# Fitting a nanobody to acetyl-coenzyme A synthetase

This site on acetyl-coenzyme A synthetase from *Stegodyphus dumicola* mixes greasy side chains with glutamates, histidines and exposed backbone. A binder has to cover the hydrophobic patches without leaving the polar groups beside them buried and unpaired.

The target sequence: MQHPAVHEVAVVGAPDPLRGAKVKAYVVLQDGWEATETLVRELQQHAKRLTAPYKYPREIEFVHTLPKTFSGKVKRDILRKHAENGEGSWE

The starting nanobody: EVQLVESGGGLVQAGESLRLSCAASGSGVGFSPMGWYRQPPGKQREGVAAITYYGRTKYAESVKGRFAISKANAKNTVYLQMNSLRPEDTAVYYCKVNPLLEGYWGQGTQVTVSS

Folding the sequences together gives this model.
């Protein structure tokens, strides 16, 4: 997703009662941009224009940083676990 | 700095209801999942309910059908409606906001249910 507000993004599947899964994006914003609901809608519309309709992120969460290996790869397993409401320890 | 302010705890009789509130403030947490945990006397802390910004919920089996979690996104405030309370629901209830990599906890609010 290329957008002036986006510094970095990673996408994973999240649980969806209707489809089994939906796309969730974790977005690190560029300096000077604020995390707002209006920006969420803007980013979603931007992604719709650039990809197949079923692949745009239905959920966006703004984060300060993405978890990475020493080699700089995003640790997607951490993101997927978080997308399932995070805390497995209480079940 | 992230701050969580819980309210709504108290002493009630079995069968009554309470509504807990938790207002979160601070940069970067308005779109993160939020939830409630509880610590009964002499027991480990356990999850109660969680909700994402988009409304997806999760409940502990012991509270399904009695408790309802909701969130007012504009106020970054999560609520726990607790109906049909039982003595075993007695616990300190903690709010949590769970941004990626660093979760934040409230100070806790006491809920006591007498028979």

All structures and outcomes here are computed predictions, with no experimental measurements behind them. Numbering is sequential along each chain rather than by an antibody scheme, and residues belong to the binder unless marked as the target's. Each design modifies the baseline, the best sequence so far, and only an improvement is carried forward.

## F31R+S32M+N98D

Does F31R+S32M+N98D bind better or worse than the starting nanobody? Far worse, by prediction. Originally, Phe31 lies against target Val40 and Phe62, Ser32 hydrogen-bonds to target Glu61, and Asn98 to target Glu87. The variant cannot be placed reliably, but putting charge on a greasy patch and aspartate beside glutamate are plausible costs.

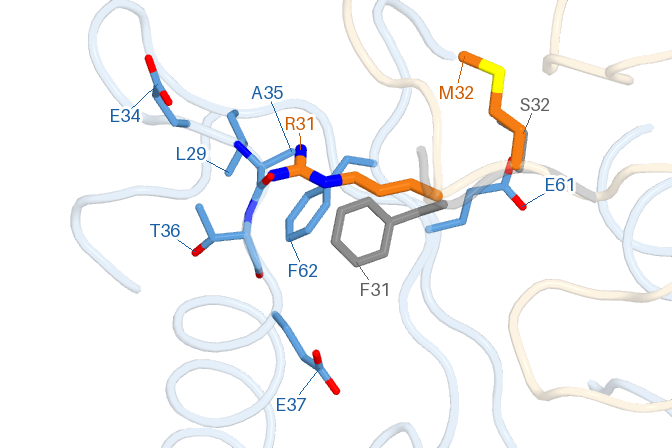
F31R and S32M on the earlier pose near target Glu37, Glu61 and Phe62, with old side chains gray, new ones orange and target residues blue. In every panel, a dashed line is a polar contact in that particular model; the description keeps to bonds found in a majority of the models.

## G28L+F31W

What's the verdict on G28L+F31W? Favorable: much stronger predicted binding. Gly28 only grazes the surface, whereas Leu28 settles against target Phe62, Val63 and His64. Trp31 offers a larger ring to the patch Phe31 occupied, and Ser27 gains a hydrogen bond to target His64. Extra hydrophobic burial probably helps, though the credit cannot be divided. Both replacements enter the baseline.

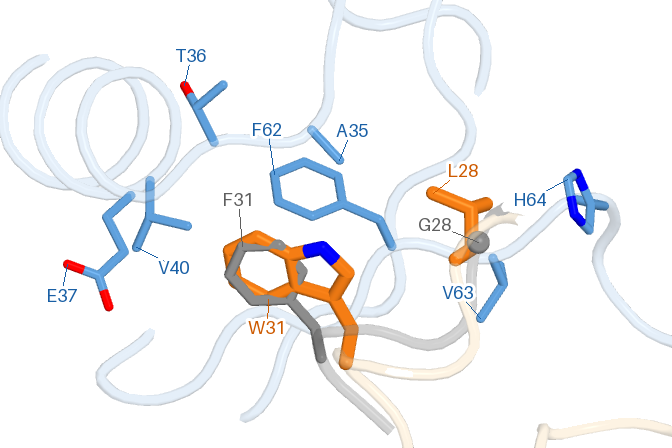
G28L and F31W beside target Val40, Phe62, Val63 and His64.

## S27T+L28N+P33R

Is S27T+L28N+P33R a gain, loss or wash? A large predicted loss. In the baseline, Ser27 bonds to target His64, Leu28 covers target Phe62, and Pro33 rests on target His82 and Gly86. No dependable pose emerges, but polar asparagine and bulky arginine may both be poor fits.

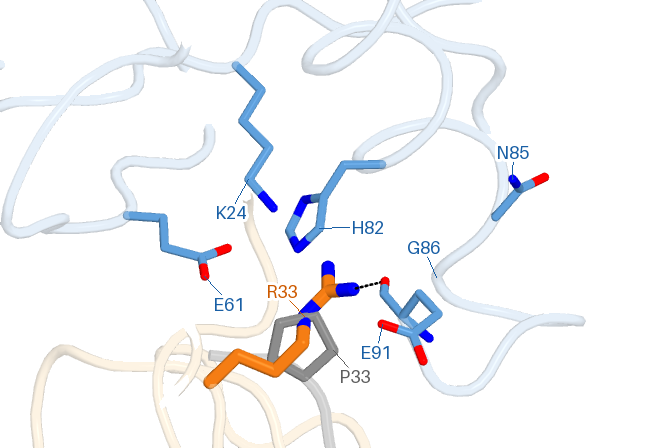
P33R near target Glu61, His82 and Gly86.

## L28A+Y54R

Does L28A+Y54R help or hurt? It hurts predicted binding badly. Alanine lacks leucine's reach toward target Phe62, while arginine replaces a ring lying against target Glu59 and Ile60. Lost packing is a reasonable guess, although the new arrangement is uncertain.

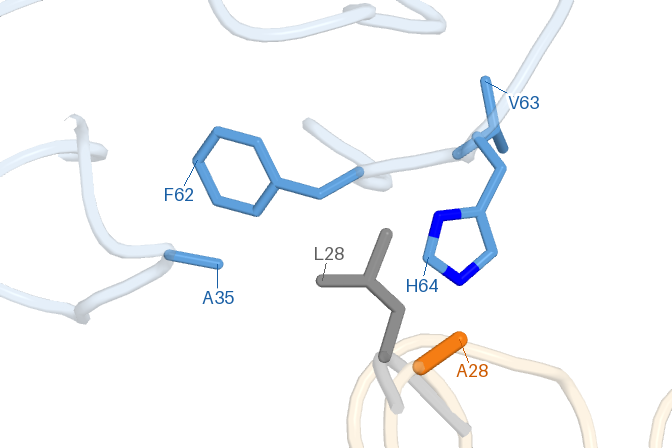
L28A on the earlier pose, beside target Phe62, Val63 and His64.

## Y54R+R56Y

How does Y54R+R56Y fare? Unfavorably: weaker binding is expected. Tyr54 hydrogen-bonds to the backbone of target Ile60, and Arg54 bonds to that of target Arg58 instead. Tyr56 leans on target Lys22, removing a like-charge pairing but also Arg56's salt bridge to target Glu59. The trade apparently does not pay.

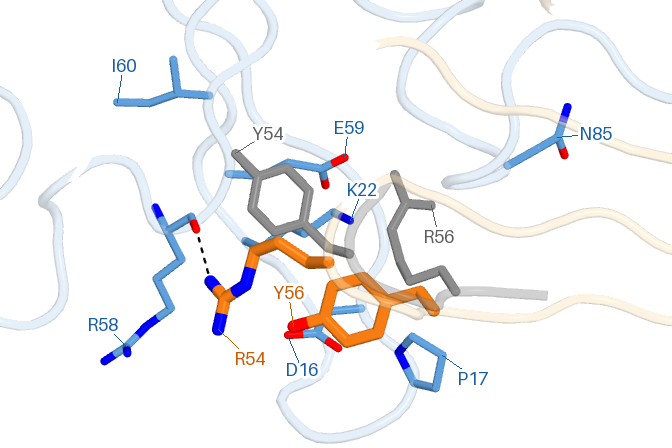
Y54R and R56Y near target Lys22, Arg58, Glu59 and Ile60.

## W31F+P99A

Gain, loss or wash for W31F+P99A? A predicted loss. Phe31 meets the same target residues as tryptophan, but Ser27's hydrogen bonds to target His64 disappear. Position 99 hardly reaches the target either way. The smaller ring, a change in loop shape or both could be responsible.

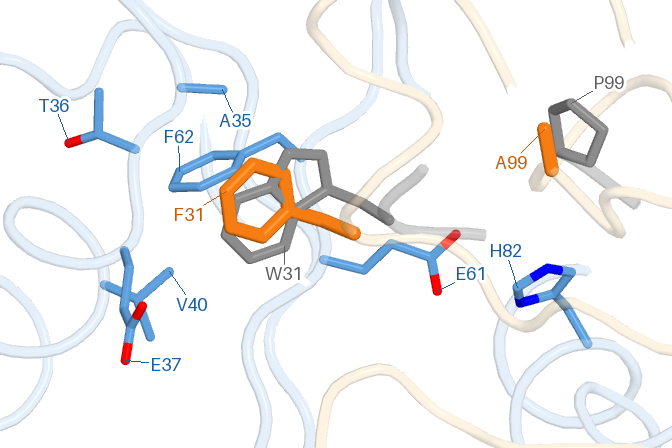
W31F and P99A with target Val40, Glu61, Phe62 and His82.

## K58R+L101S

Is K58R+L101S better or worse than the baseline? Neither; modelled binding looks about equal. Arg58 keeps lysine's contact with target Trp90, while Ser101 gives up leucine's hold on target Thr65 and Pro67. That patch may contribute little, unless arginine compensates. The baseline stays.

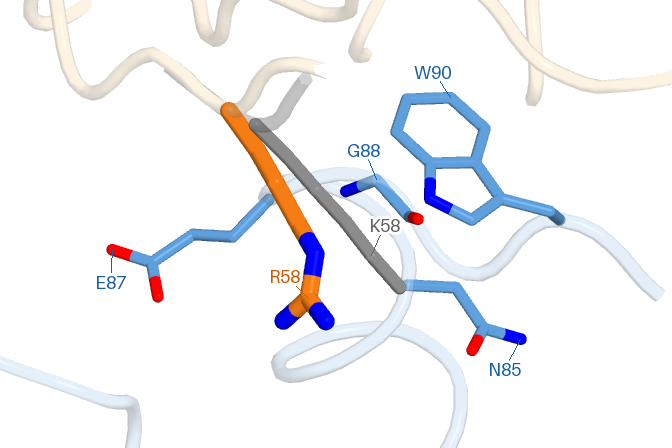
K58R near target Asn85 and Trp90.

## W31F+L100P

What's the verdict on W31F+L100P? Indifferent: no real predicted change. Pro100 retains leucine's contacts with target Tyr26, Val63, Leu79 and His82, though not Leu66 and Pro67. Phe31 holds its patch, and Ser27 again loses its bonds. New packing by Pro33 and Asn98 against target Glu87 may offset this.

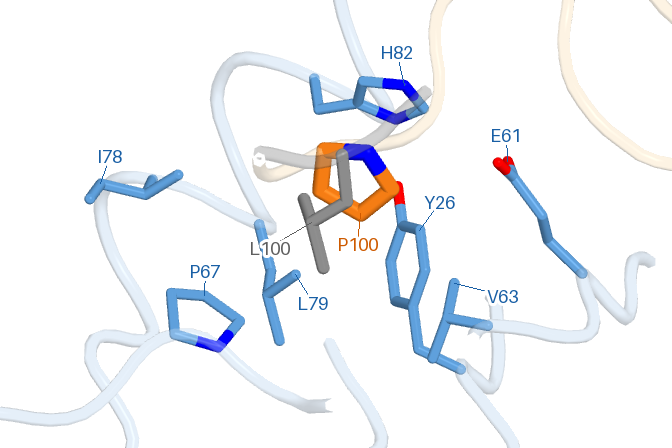
L100P among target Tyr26, Val63, Leu79 and His82.

## W31F+Y59Q+P99L

Does W31F+Y59Q+P99L gain, lose or break even? It loses heavily in the prediction. Gln59, like tyrosine, only brushes target Trp90, and Leu99 skims target Phe62 and His64. Phe31 stays put, but Ser27 and Ser32 lose their bonds to target His64 and Glu61, respectively, suggesting a less securely seated CDR1 loop.

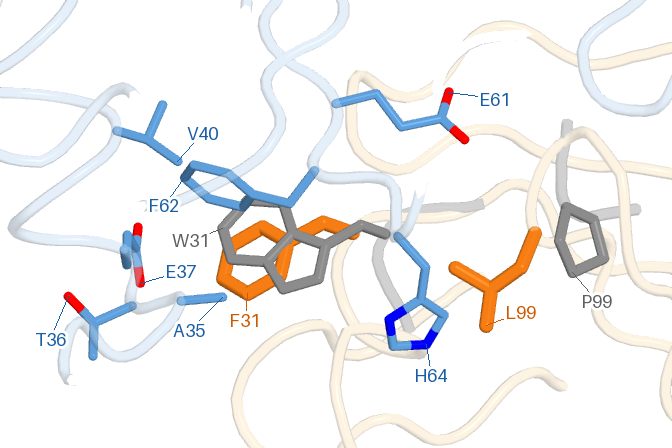
W31F and P99L near target Val40, Glu61, Phe62 and His64.

## L28S+Y54L

Does L28S+Y54L leave binding better or worse? Much worse, as modelled. Ser28 loses leucine's steady contact, and Leu54 sits against target Thr36 and Phe62, abandoning tyrosine's backbone bond to target Ile60. The whole binder shifts, suggesting that the original pair helps fix its position.

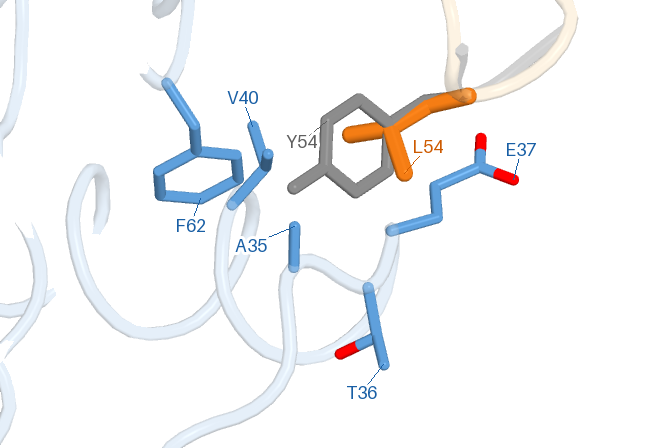
Y54L near target Thr36 and Phe62, with the old binder laid onto the new pose.

## P99G+L101M+G103S

How does P99G+L101M+G103S come out? Favorably: stronger binding is predicted. Met101 takes over leucine's contacts with target Thr65 and Pro67, Gly99 remains marginal, and Ser103 has no stable target partner. The contacts do not explain the gain, and some elsewhere are even lost. All three replacements join the baseline.

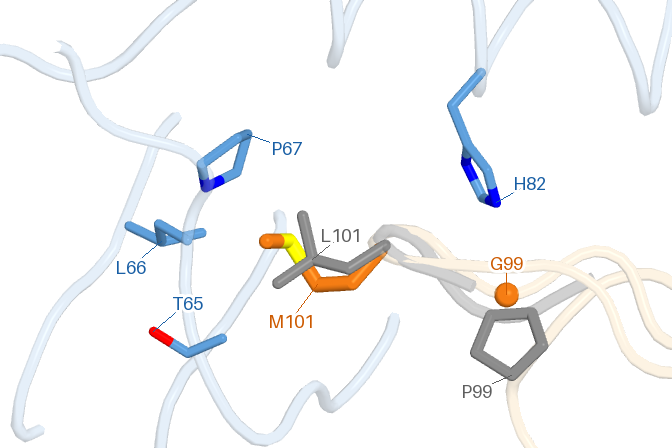
L101M and P99G with target Thr65, Pro67 and His82.

## L28D+W31F

Is L28D+W31F a gain, loss or wash? A steep computed loss. Asp28 hydrogen-bonds to target His64 but drops leucine's packing against target Phe62 and Val63. Phe31 still covers its patch, while Ser27's bonds vanish. A new polar contact seems a poor exchange for hydrophobic cover.

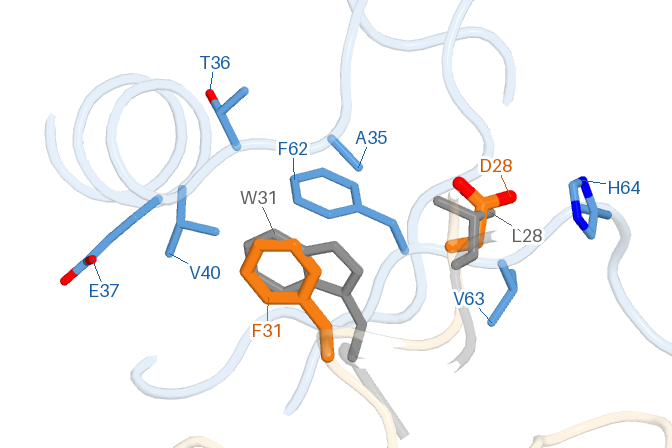
L28D and W31F beside target Val40, Phe62, Val63 and His64.

## Y53Q+Y54F

Is binding better or worse with Y53Q+Y54F? It is expected to be far worse. Tyr53 bonds to target Glu37, whereas Gln53 turns to the backbone of target Ile60. Phe54, lacking a hydroxyl, no longer bonds there, and Arg56 loses its salt bridge. The tyrosines appear to organize this polar edge.

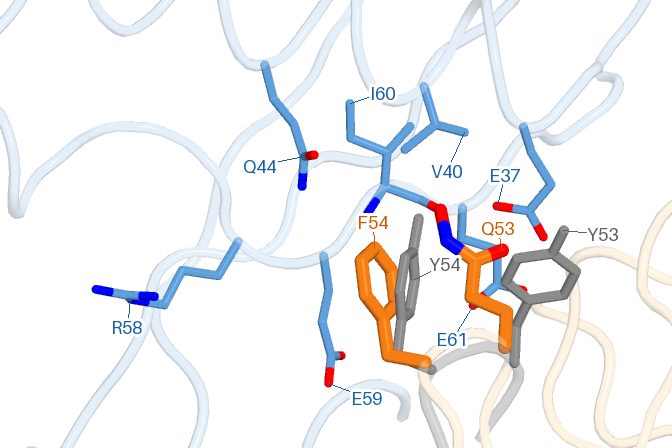
Y53Q and Y54F near target Glu37, Glu59 and Ile60.

## A50V+Y54M+L100F

What's the verdict on A50V+Y54M+L100F? Unfavorable: much weaker predicted binding. Val50 still meets target Trp90, and Phe100 adds target Leu66 and Ile78 to leucine's contacts. Met54, however, loses the packing and hydrogen bond with target Ile60. That loss, or crowding by the larger residues, may outweigh the additions.

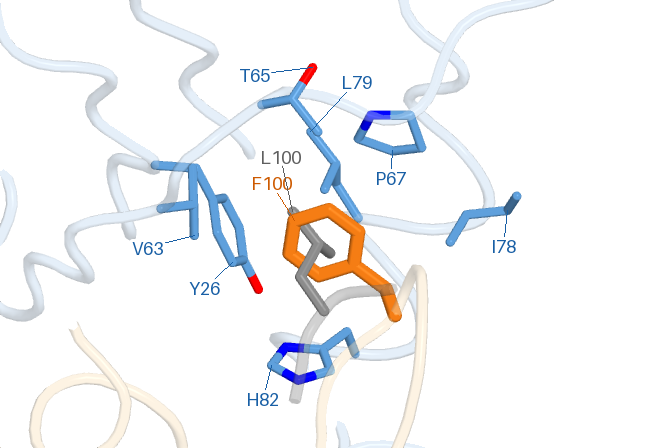
L100F among target Tyr26, Val63, Ile78, Leu79 and His82.

## L28Y+Y53F+M101F

Gain, loss or wash for L28Y+Y53F+M101F? A loss, by prediction. Tyr28 extends its position's reach to target Ala35, and Phe101 adds target Leu66. But Phe53 cannot make tyrosine's hydrogen bond to target Glu37, and Ser27 loses its backbone bond. Broader packing apparently fails to compensate.

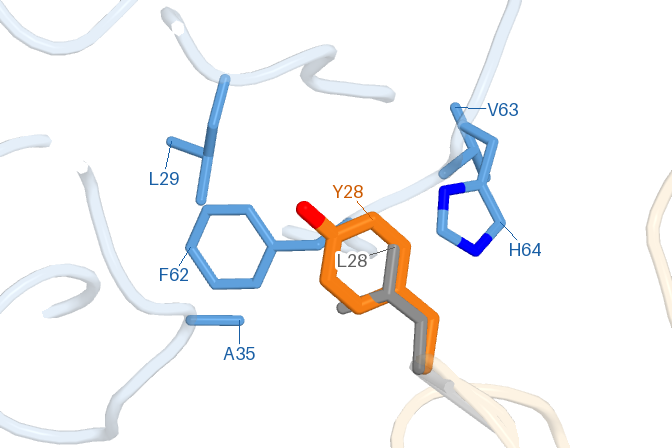
L28Y beside target Ala35, Phe62, Val63 and His64.

## L28Y+N98E+M101P

Does L28Y+N98E+M101P strengthen or weaken binding? It weakens modelled binding sharply. Tyr28 again reaches target Ala35, and Glu98 preserves the backbone bond to target His82. Pro101 loses most of methionine's contact, and neighboring Leu100 lets go of target Val63 and Pro67. Proline may be distorting the loop.

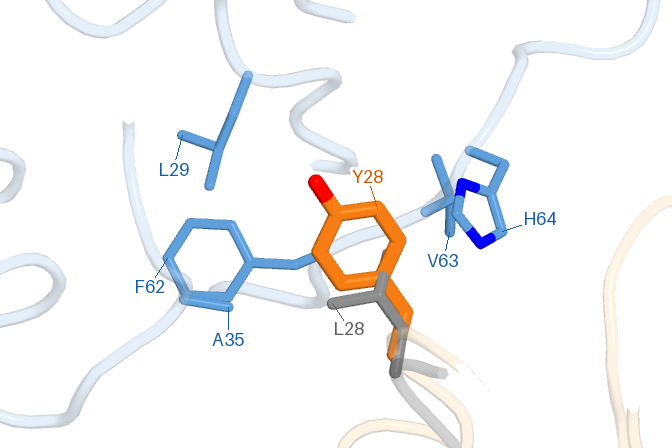
L28Y with target Leu29, Ala35, Phe62 and His64.

## Y59F+G99R+M101I

How does Y59F+G99R+M101I fare? Unfavorably, with weaker computed binding. Ile101 keeps methionine's partners, Phe59 remains at the fringe of target Trp90, and Arg99 only grazes target His64 and His82. These similar contacts offer no clear explanation.

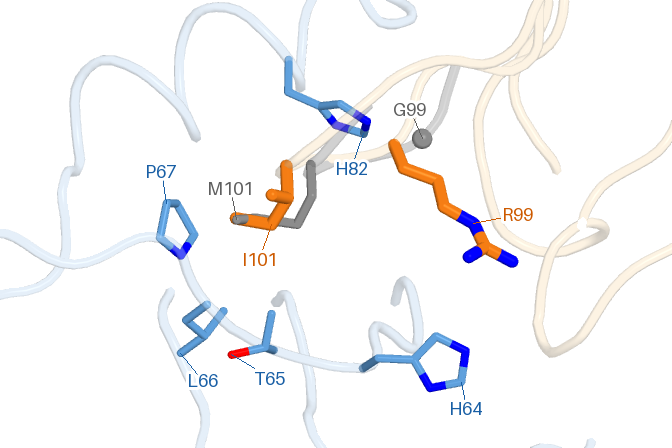
M101I and G99R near target His64, Thr65, Pro67 and His82.

## T52D+Y54H+G99A

Does T52D+Y54H+G99A gain, lose or break even? It is predicted to lose. His54 preserves the backbone bond to target Ile60 but not the packing there, and Ala99 stays peripheral. Thr52 rests on target Gly86, whereas Asp52 brings negative charge near target Glu59, making repulsion a likely contributor.

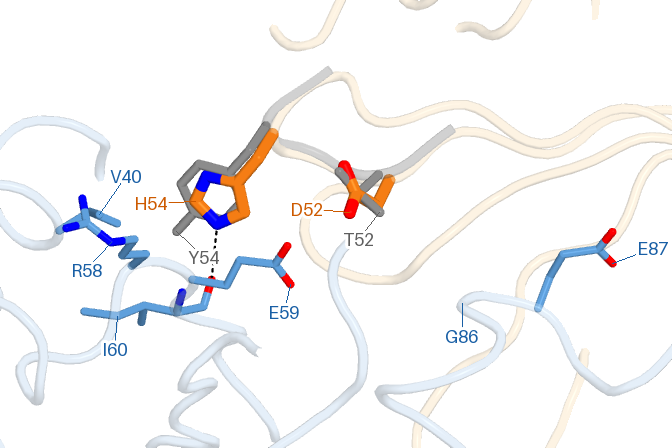
Y54H and T52D near target Glu59, Ile60 and Gly86.

## L28I+N98L+L100I

Is L28I+N98L+L100I better or worse than the baseline? Worse, as predicted. Both isoleucines retain the leucines' partners, and Leu98 keeps the backbone bond to target His82. Ser27 loses its bonds to target His64, perhaps because branching close to the backbone at position 28 nudges the loop.

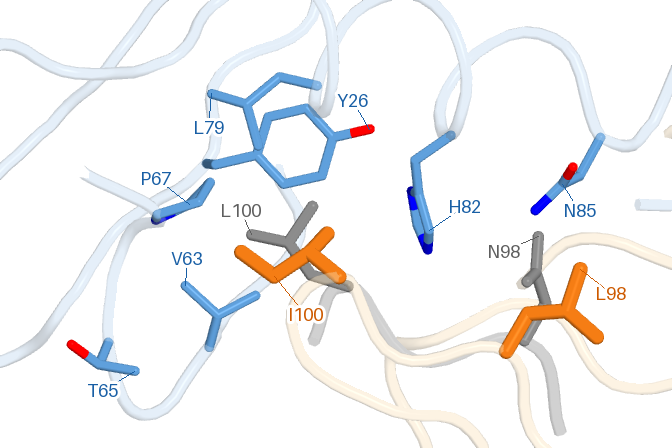
L100I and N98L near target Tyr26, Val63, Leu79 and His82.

## What this target wants

The best design combines G28L+F31W+P99G+L101M+G103S. It has a confidently modelled interface and is predicted to bind far better than the start.

Its sequence: EVQLVESGGGLVQAGESLRLSCAASGSLVGWSPMGWYRQPPGKQREGVAAITYYGRTKYAESVKGRFAISKANAKNTVYLQMNSLRPEDTAVYYCKVNGLMESYWGQGTQVTVSS

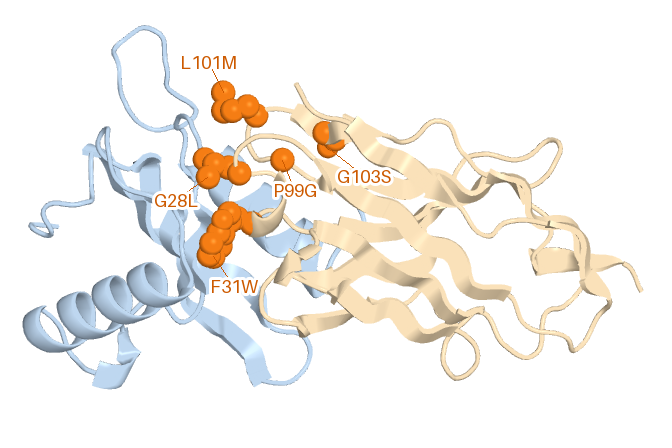
The final complex, with the target pale blue, the binder pale orange and side chains that differ from the start as orange spheres.

Because replacements always come in groups, individual preferences are inferences. In CDR1, the predictions favor Leu28 and Trp31 covering the surface around target Phe62, flanked by hydrogen bonds from Ser27 and Ser32. Phenylalanine at 31 breaks even in only one combination.

In CDR2, they favor rings that also hydrogen-bond: Tyr53 to target Glu37 and Tyr54 to the backbone of target Ile60, with Arg56 pairing with target Glu59. In CDR3, they favor a moderately sized hydrophobic residue at 100, against target Tyr26, Val63 and Leu79. Position 101 looks more forgiving.

The predictions argue against small or polar residues at 28, replacing either CDR2 tyrosine at 53 or 54, and placing acid near target Glu59. They reward added bulk only in designs that keep the hydrogen bonds of Ser27, Tyr53 and Tyr54.